# Editing a nanobody against ribosomal protein uS8

The target is small ribosomal subunit protein uS8 from *Buchnera aphidicola* subsp. *Cinara cedri*.

Target sequence: MSMQDPIADMITCIRNGQFSNKIFVIVPFSRLKENIVKVLKFEGYIINYKIKKNNNKVLKIFLKYFNGKSVIENIKRISRPSLRRYCNKRNLPIVMNNLGIAIISTSRGVMTDRIAREKGLGGEIICYVD

Starting nanobody, numbered sequentially like the target: EVQLAESGGGLVEPGGSLRLSCAASGRTSSLFLMGWGRQAPGKQRELVATISRGGDTAYVDSVKGRFTISRDNAKNTVYLQMNSLKPEDTAVYYCNAEDDSPTEDDDESWGQGTQVTVSS

Folding the sequences together gives this model.
Amino acid sequence: MSMQDPIADMITCIRNGQFSNKIFVIVPFSRLKENIVKVLKFEGYIINYKIKKNNNKVLKIFLKYFNGKSVIENIKRISRPSLRRYCNKRNLPIVMNNLGIAIISTSRGVMTDRIAREKGLGGEIICYVD
Amino acid sequence: EVQLAESGGGLVEPGGSLRLSCAASGRTSSLFLMGWGRQAPGKQRELVATISRGGDTAYVDSVKGRFTISRDNAKNTVYLQMNSLKPEDTAVYYCNAEDDSPTEDDDESWGQGTQVTVSS
Repeated sequence: MSMQDPIADMITCIRNGQFSNKIFVIVPFSRLKENIVKVLKFEGYIINYKIKKNNNKVLKIFLKYFNGKSVIENIKRISRPSLRRYCNKRNLPIVMNNLGIAIISTSRGVMTDRIAREKGLGGEIICYVD
Repeated sequence: EVQLAESGGGLVEPGGSLRLSCAASGRTSSLFLMGWGRQAPGKQRELVATISRGGDTAYVDSVKGRFTISRDNAKNTVYLQMNSLKPEDTAVYYCNAEDDSPTEDDDESWGQGTQVTVSS
């Protein structure tokens, strides 16, 4: 039996799209996915995203490359439905010596480890990006 | 609204080159991405090259290394330099623009298209 993890599915789609040099990828929409890609856009890991109303609501994610190489080098799902991963404000993760980010779901929204640290918030560790 | 005017299509032998131009006019300040798609007979339109407002480029594998997208910000014009052309590049080429609107509607702008034919 498979355990559903739509966030892991989106992360895999992004990773595979970059390997194939796709201009964009499309995933089923959710508010959590939108909040994650907002952080990716703000941090410069993707060009942009758009919400598209075809038959079903989808999220179109425009992938970013520099000199032919994907800007996202690694993106890794951390918290999973089978084993949730949390942190408090004192043990927020540091990714690649602060060269990457952790995306954290907090009581005040989805944000980077740096913003969560600045605001004194902990939360669920969604993924690491570098 | 944005208006897109393509030019530069034509007939060329395999191995030849063409340069497509796309002039954008109207509400161009909100565009985050401009690019080129193509549609071969009996096939779906595919986006093949893009350039962002910041100058970042992207290419699909089938044209990477042969096509170069560039732009002239002063003229709001995007160019597609197509080198080493192959018969499979034969298609109508359409200019594309994406605005920065955070909308649930996807009102992409496409031009009227310019024919590129590669044959001996």

All structures and binding outcomes here are predictions, with no measured affinities behind them.

## Step 1: L33I

L33I, in the binder's CDR1, raises predicted affinity and enters the baseline. Leucine and isoleucine both rest against target Phe62, so any benefit may lie in how the branched side chain fits there. Meanwhile, binder Glu98 switches a salt bridge from target Lys50 to Lys52, and the backbone of binder Ser101 gains a hydrogen bond to Lys50.

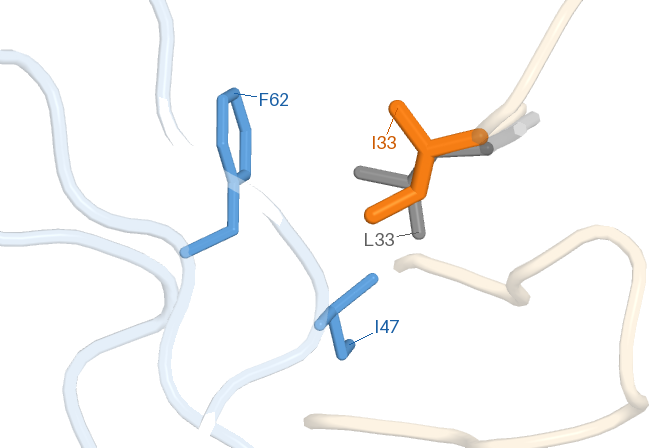
L33I near target Ile47 and Phe62, with the old side chain gray, the new one orange and target residues blue. These views use one predicted model apiece and draw its polar contacts as dashes; some don't hold up in repeat predictions, and the text doesn't count them.

## Step 2: D100V/S101N

With D100V/S101N in CDR3, computed binding drops sharply, and the baseline stays. Binder Asp100 hydrogen-bonds to target Asn48, which a valine side chain cannot do, while Ser101 holds target Lys50 through its backbone. The variant has no reliable placement, and either edit could be responsible.

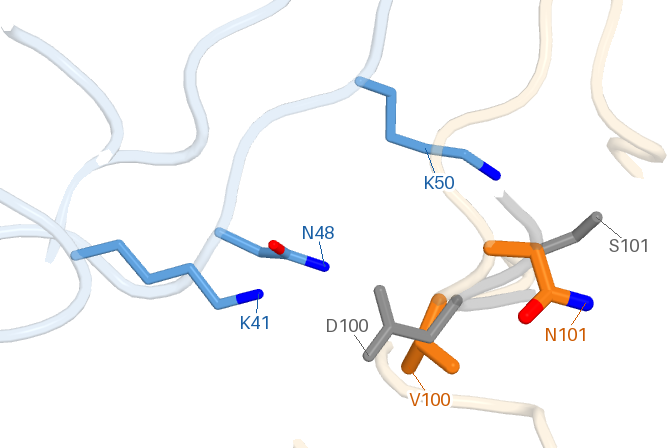
D100V/S101N near target Lys41, Asn48 and Lys50.

## Step 3: E98D

E98D lowers predicted affinity and is not kept. In CDR3, binder Glu98 pairs with target Lys52 and Lys60 and lies against Phe62. Aspartate, one methylene shorter, engages Lys50 instead, while binder Phe32 loses contact with that lysine. In this loop, keeping the charge apparently does not make up for the shorter reach.

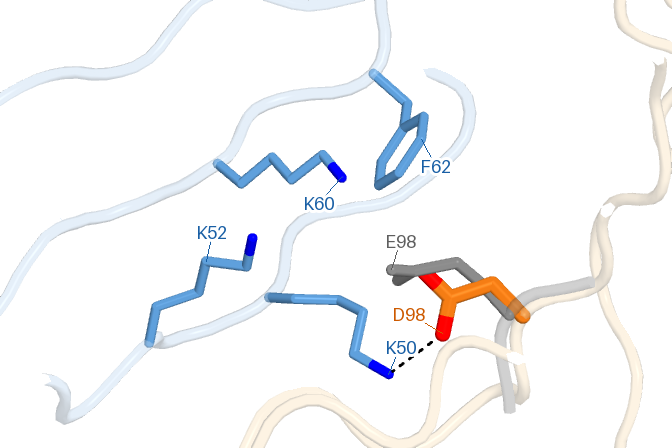
E98D among target Lys50, Lys52, Lys60 and Phe62.

## Step 4: D56F/D100E

Computed binding goes up greatly with D56F/D100E, and both edits join the baseline. In CDR2, binder Phe56 keeps the aspartate's contacts with target Ile47 and Lys64 and adds Phe66. A ring plausibly suits these hydrophobic side chains and the lysine's aliphatic stem better than a carboxylate does. Binder Glu100 gives up the hydrogen bond to target Asn48 and only brushes Lys41, Asn48 and Lys50. The contacts point toward Phe56, although the two edits are not separated.

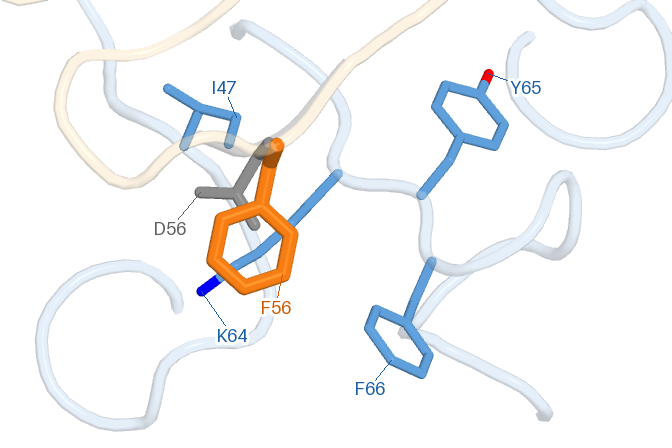
D56F beside target Ile47, Lys64, Tyr65 and Phe66.

## Step 5: E98V

Predicted affinity is much lower with E98V, which is discarded. Valine cannot form the salt bridges from binder Glu98 to target Lys52 and Lys60, and it only grazes Phe62. A new contact between binder Ile33 and target Ile47 does not compensate, suggesting that this lysine-rich patch favors an acid.

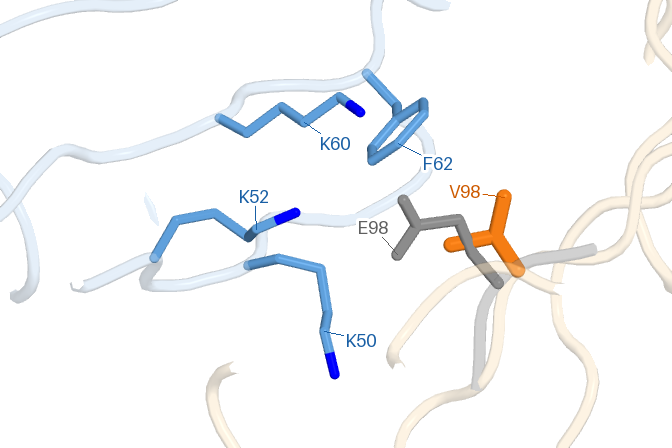
E98V among target Lys50, Lys52, Lys60 and Phe62.

## Step 6: S52N/E100G

S52N/E100G sends computed binding far down and is set aside. In the baseline, the small Ser52 of CDR2 sits against target Ile47, and binder Glu100 lies loosely near target Lys41, Asn48 and Lys50. Asparagine may crowd the first site, or glycine may loosen CDR3, but the variant's position is too uncertain to tell.

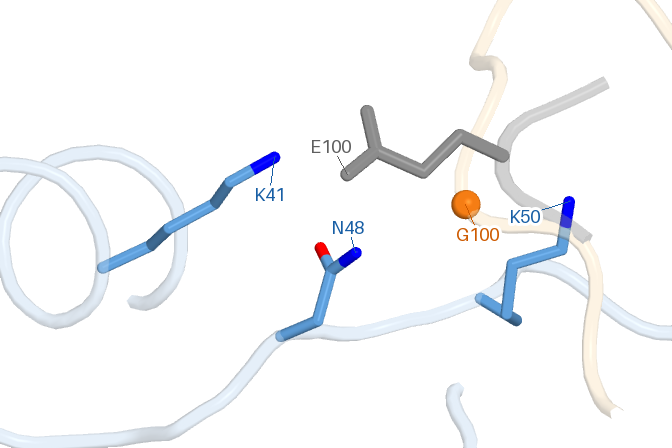
E100G, overlaid on the earlier design's pose, near target Lys41, Asn48 and Lys50.

## Step 7: F56Y

F56Y leaves predicted affinity about the same, so the baseline keeps phenylalanine. Tyrosine meets the same target residues, Ile47, Lys64 and Phe66, and its hydroxyl seems to be accommodated without benefit. In CDR3, binder Asp99 gains a salt bridge to target Lys50 as binder Asp106 loses one to target Lys52.

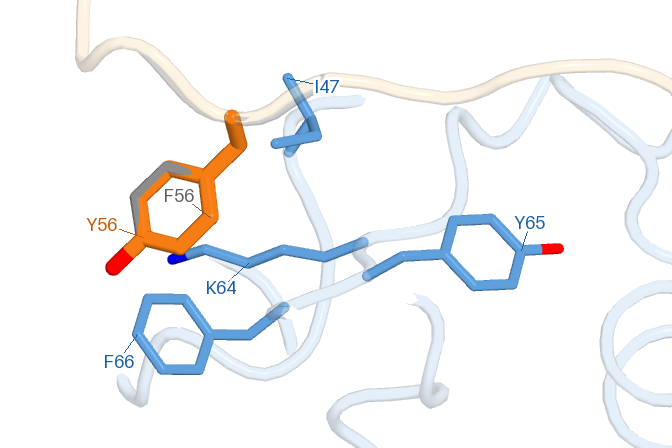
F56Y beside target Ile47, Lys64, Tyr65 and Phe66.

## Step 8: T50N/D107W

Computed binding falls steeply with T50N/D107W, and neither edit is retained. Binder Thr50, in CDR2, touches target Ile23, while Asp107 in CDR3 pairs with target Lys50 and Lys52. The edits put a more polar group by the isoleucine and a bulky neutral ring by the lysines. Either could hurt, and no dependable complex emerges to distinguish them.

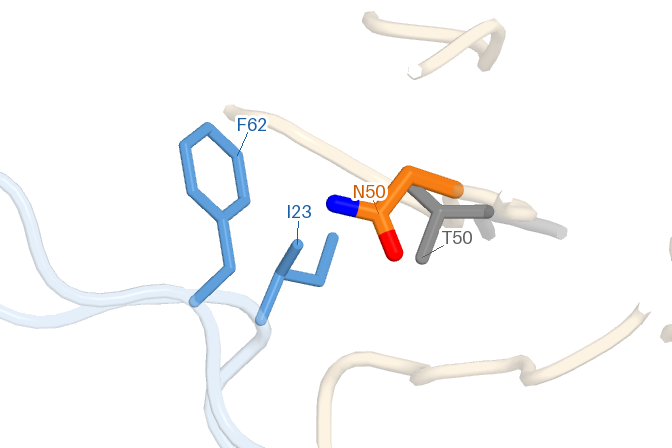
T50N near target Ile23 and Phe62.

## Step 9: F56W

Predicted affinity is lower for F56W, leaving the baseline unchanged. Tryptophan retains target Ile47, Lys64 and Phe66 and also reaches Tyr65, but binder Phe32 loses its contact with Ile47. The larger ring may disturb neighboring packing, so touching more of the target need not mean fitting it better.

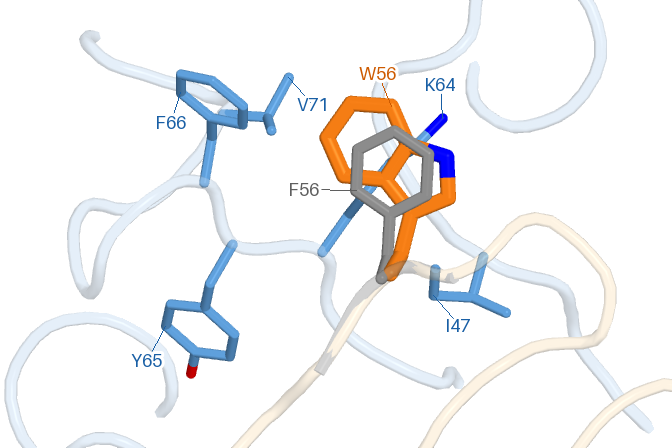
F56W beside target Ile47, Lys64, Tyr65, Phe66 and Val71.

## Step 10: F56I

F56I brings a large fall in computed binding and is dropped. The variant cannot be placed with confidence, so what becomes of the contacts with target Ile47, Lys64 and Phe66 is unknown. Hydrophobicity alone appears insufficient: isoleucine branches close to the backbone and may be a poor substitute for a flat ring.

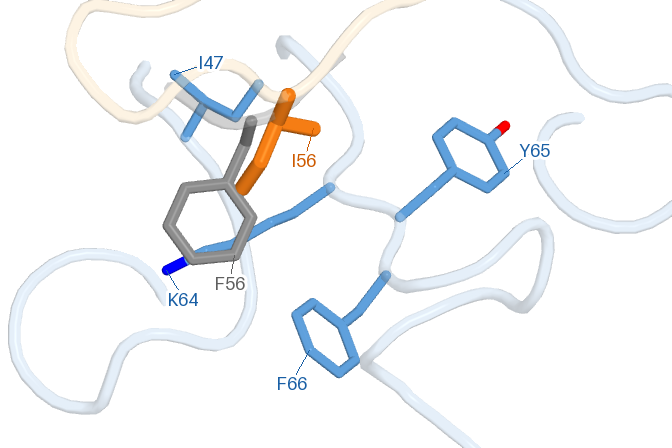
F56I beside target Ile47, Lys64, Tyr65 and Phe66.

## Step 11: F32L/I33A

With F32L/I33A in CDR1, predicted affinity is far lower, and the baseline stands. Binder Phe32 covers target Ile47, Asn48, Lys50 and Phe62, with binder Ile33 also against Phe62. Shrinking both side chains probably removes too much nonpolar surface, but the model settles on no clear arrangement, and their separate effects are unknown.

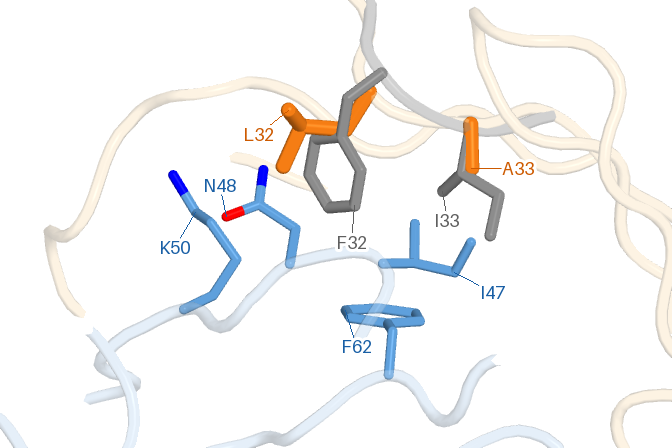
F32L/I33A, overlaid on the earlier design's pose, near target Ile47, Asn48, Lys50 and Phe62.

## Step 12: F56K/T57P

F56K/T57P cuts computed binding heavily and is not carried forward. Lysine replaces the binder's ring with a positive charge where it meets target Lys64. Proline replaces binder Thr57, which only skims target Tyr65, and restricts the CDR2 backbone. Repulsion and loop distortion are both plausible, though the binding geometry remains unresolved.

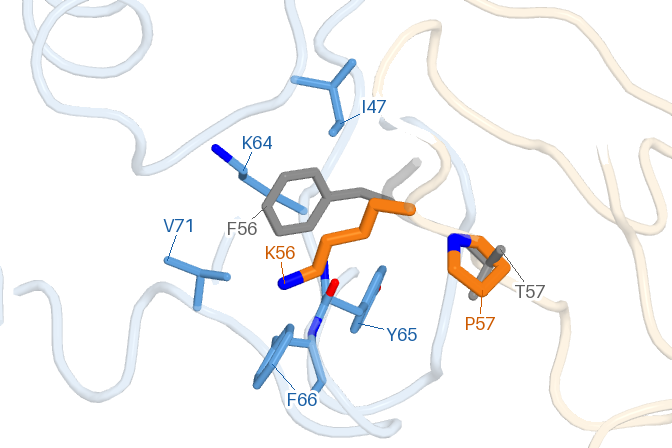
F56K/T57P, overlaid on the earlier design's pose, near target Ile47, Lys64, Tyr65 and Phe66.

## Step 13: S101I/E108L

Predicted affinity drops a long way with S101I/E108L, which is rejected. Leucine cannot reproduce the salt bridge from binder Glu108 to target Lys60. Binder Ser101 bonds to target Lys50 through its backbone, so isoleucine might interfere by changing the shape of CDR3. Without a trustworthy pose, neither explanation can be singled out.

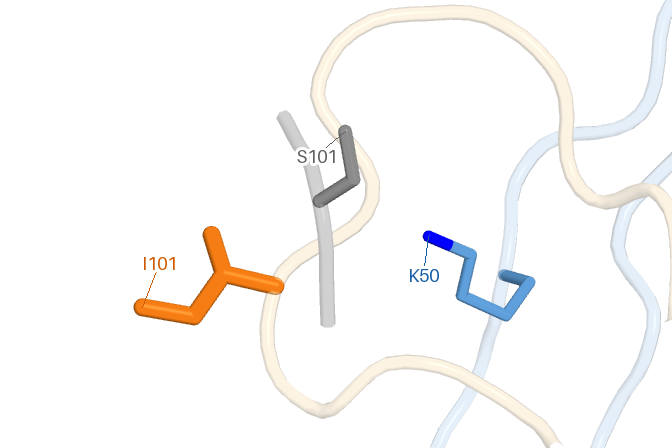
S101I, overlaid on the earlier design's pose, beside target Lys50.

## Step 14: Y59R/E104Y

Computed binding goes down with Y59R/E104Y, and the baseline holds. Binder position 59, in CDR2, makes only a glancing contact with target Asn21 before and after. In CDR3, Tyr104 stays against target Ile51 but loses the glutamate's salt bridge to Lys57. Binder Lys64 also releases the backbone of target Gly68, and binder Asp106 releases target Lys52. These polar losses may outweigh a new contact between binder Ile33 and target Ile47, though neither edit is tested alone.

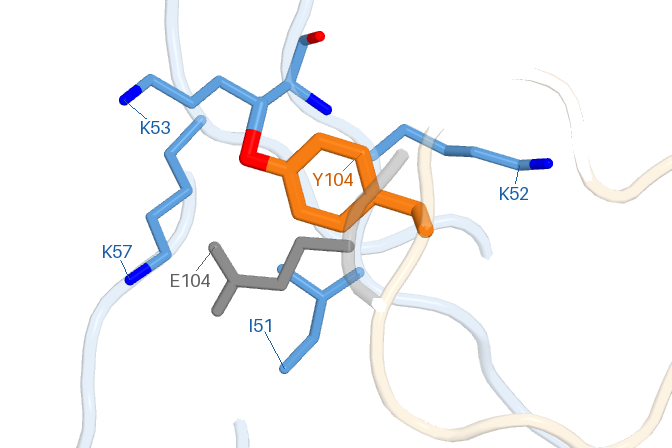
E104Y near target Ile51, Lys52, Lys53 and Lys57.

## Step 15: E98D/D99G

Predicted affinity is higher with E98D/D99G, which becomes part of the baseline. Binder Asp98 again trades target Lys52, Lys60 and Phe62 for a salt bridge to Lys50. Binder Gly99 keeps the backbone hydrogen bond to Lys50 and adds one to target Asn48, while binder Glu100 now rests on target Lys41 and also bonds to Asn48 through its backbone. In CDR1, Ile33 gains target Ile47 as Phe32 leaves Ile47, Lys50 and Phe62.

Glycine's flexibility may let CDR3 settle along the target's strand. E98D alone lowered computed binding in step 3, but the baseline then lacked D56F/D100E, so glycine cannot be given sole credit.

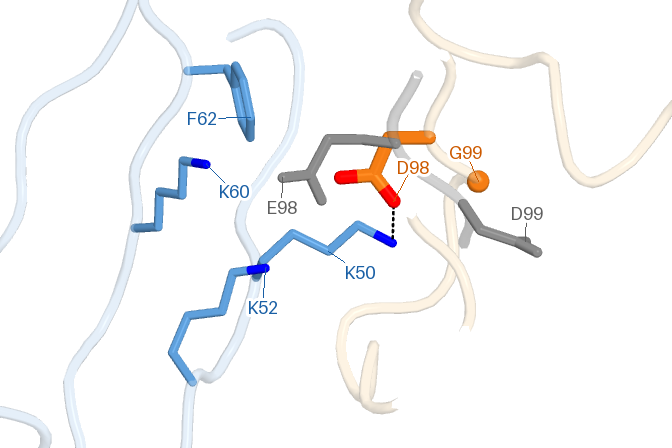
E98D/D99G near target Lys50, Lys52, Lys60 and Phe62.

## Step 16: F56L

F56L lowers computed binding and is not adopted. Leucine still meets target Ile47 and Lys64 but no longer reaches Phe66, consistent with a preference for a six-membered aromatic ring at this binder position.

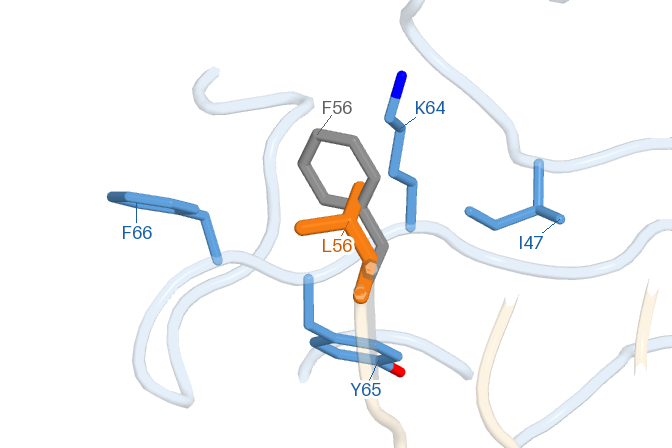
F56L beside target Ile47, Lys64, Tyr65 and Phe66.

## What the target favors

The best design is the baseline from step 15, carrying L33I/D56F/E98D/D99G/D100E. Its interface is confidently modelled, and its predicted affinity is far higher than that of the starting nanobody.

Final sequence: EVQLAESGGGLVEPGGSLRLSCAASGRTSSLFIMGWGRQAPGKQRELVATISRGGFTAYVDSVKGRFTISRDNAKNTVYLQMNSLKPEDTAVYYCNADGESPTEDDDESWGQGTQVTVSS

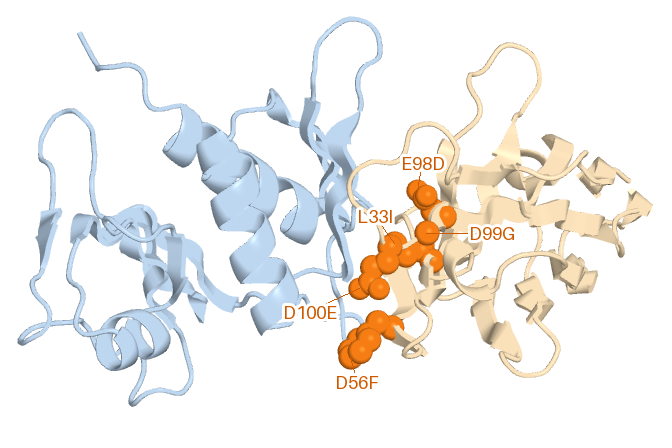
The final complex, with the target pale blue, the binder pale orange and side chains that differ from the start as orange spheres.

The predictions favor shape-matched packing around target Ile47. Binder position 56 does best with phenylalanine or tyrosine against target Ile47, Lys64 and Phe66, while isoleucine is preferred to leucine at binder position 33, against target Ile47 and Phe62. Binder Leu47, Thr50 and Val60 cover target Ile23, and binder Asp61 and Lys64 hydrogen-bond to target Asn21, although none of these is varied alone.

Along the lysine-rich strand, the models favor an acidic CDR3 with an accessible backbone. Binder Asp98 and Asp107 pair with target Lys50, and binder Glu100 with target Lys41. The main chain from binder Gly99 to Pro102 hydrogen-bonds to target Asn48, Lys50 and Ile51. Position 98 appears to need an acid, whose best length depends on the surrounding sequence.

The predictions argue against tryptophan, leucine and especially isoleucine at binder position 56, and against valine at 98. On the less specific evidence of paired edits, they also discourage shrinking both CDR1 hydrophobes or replacing lysine-facing CDR3 acids with hydrophobic side chains.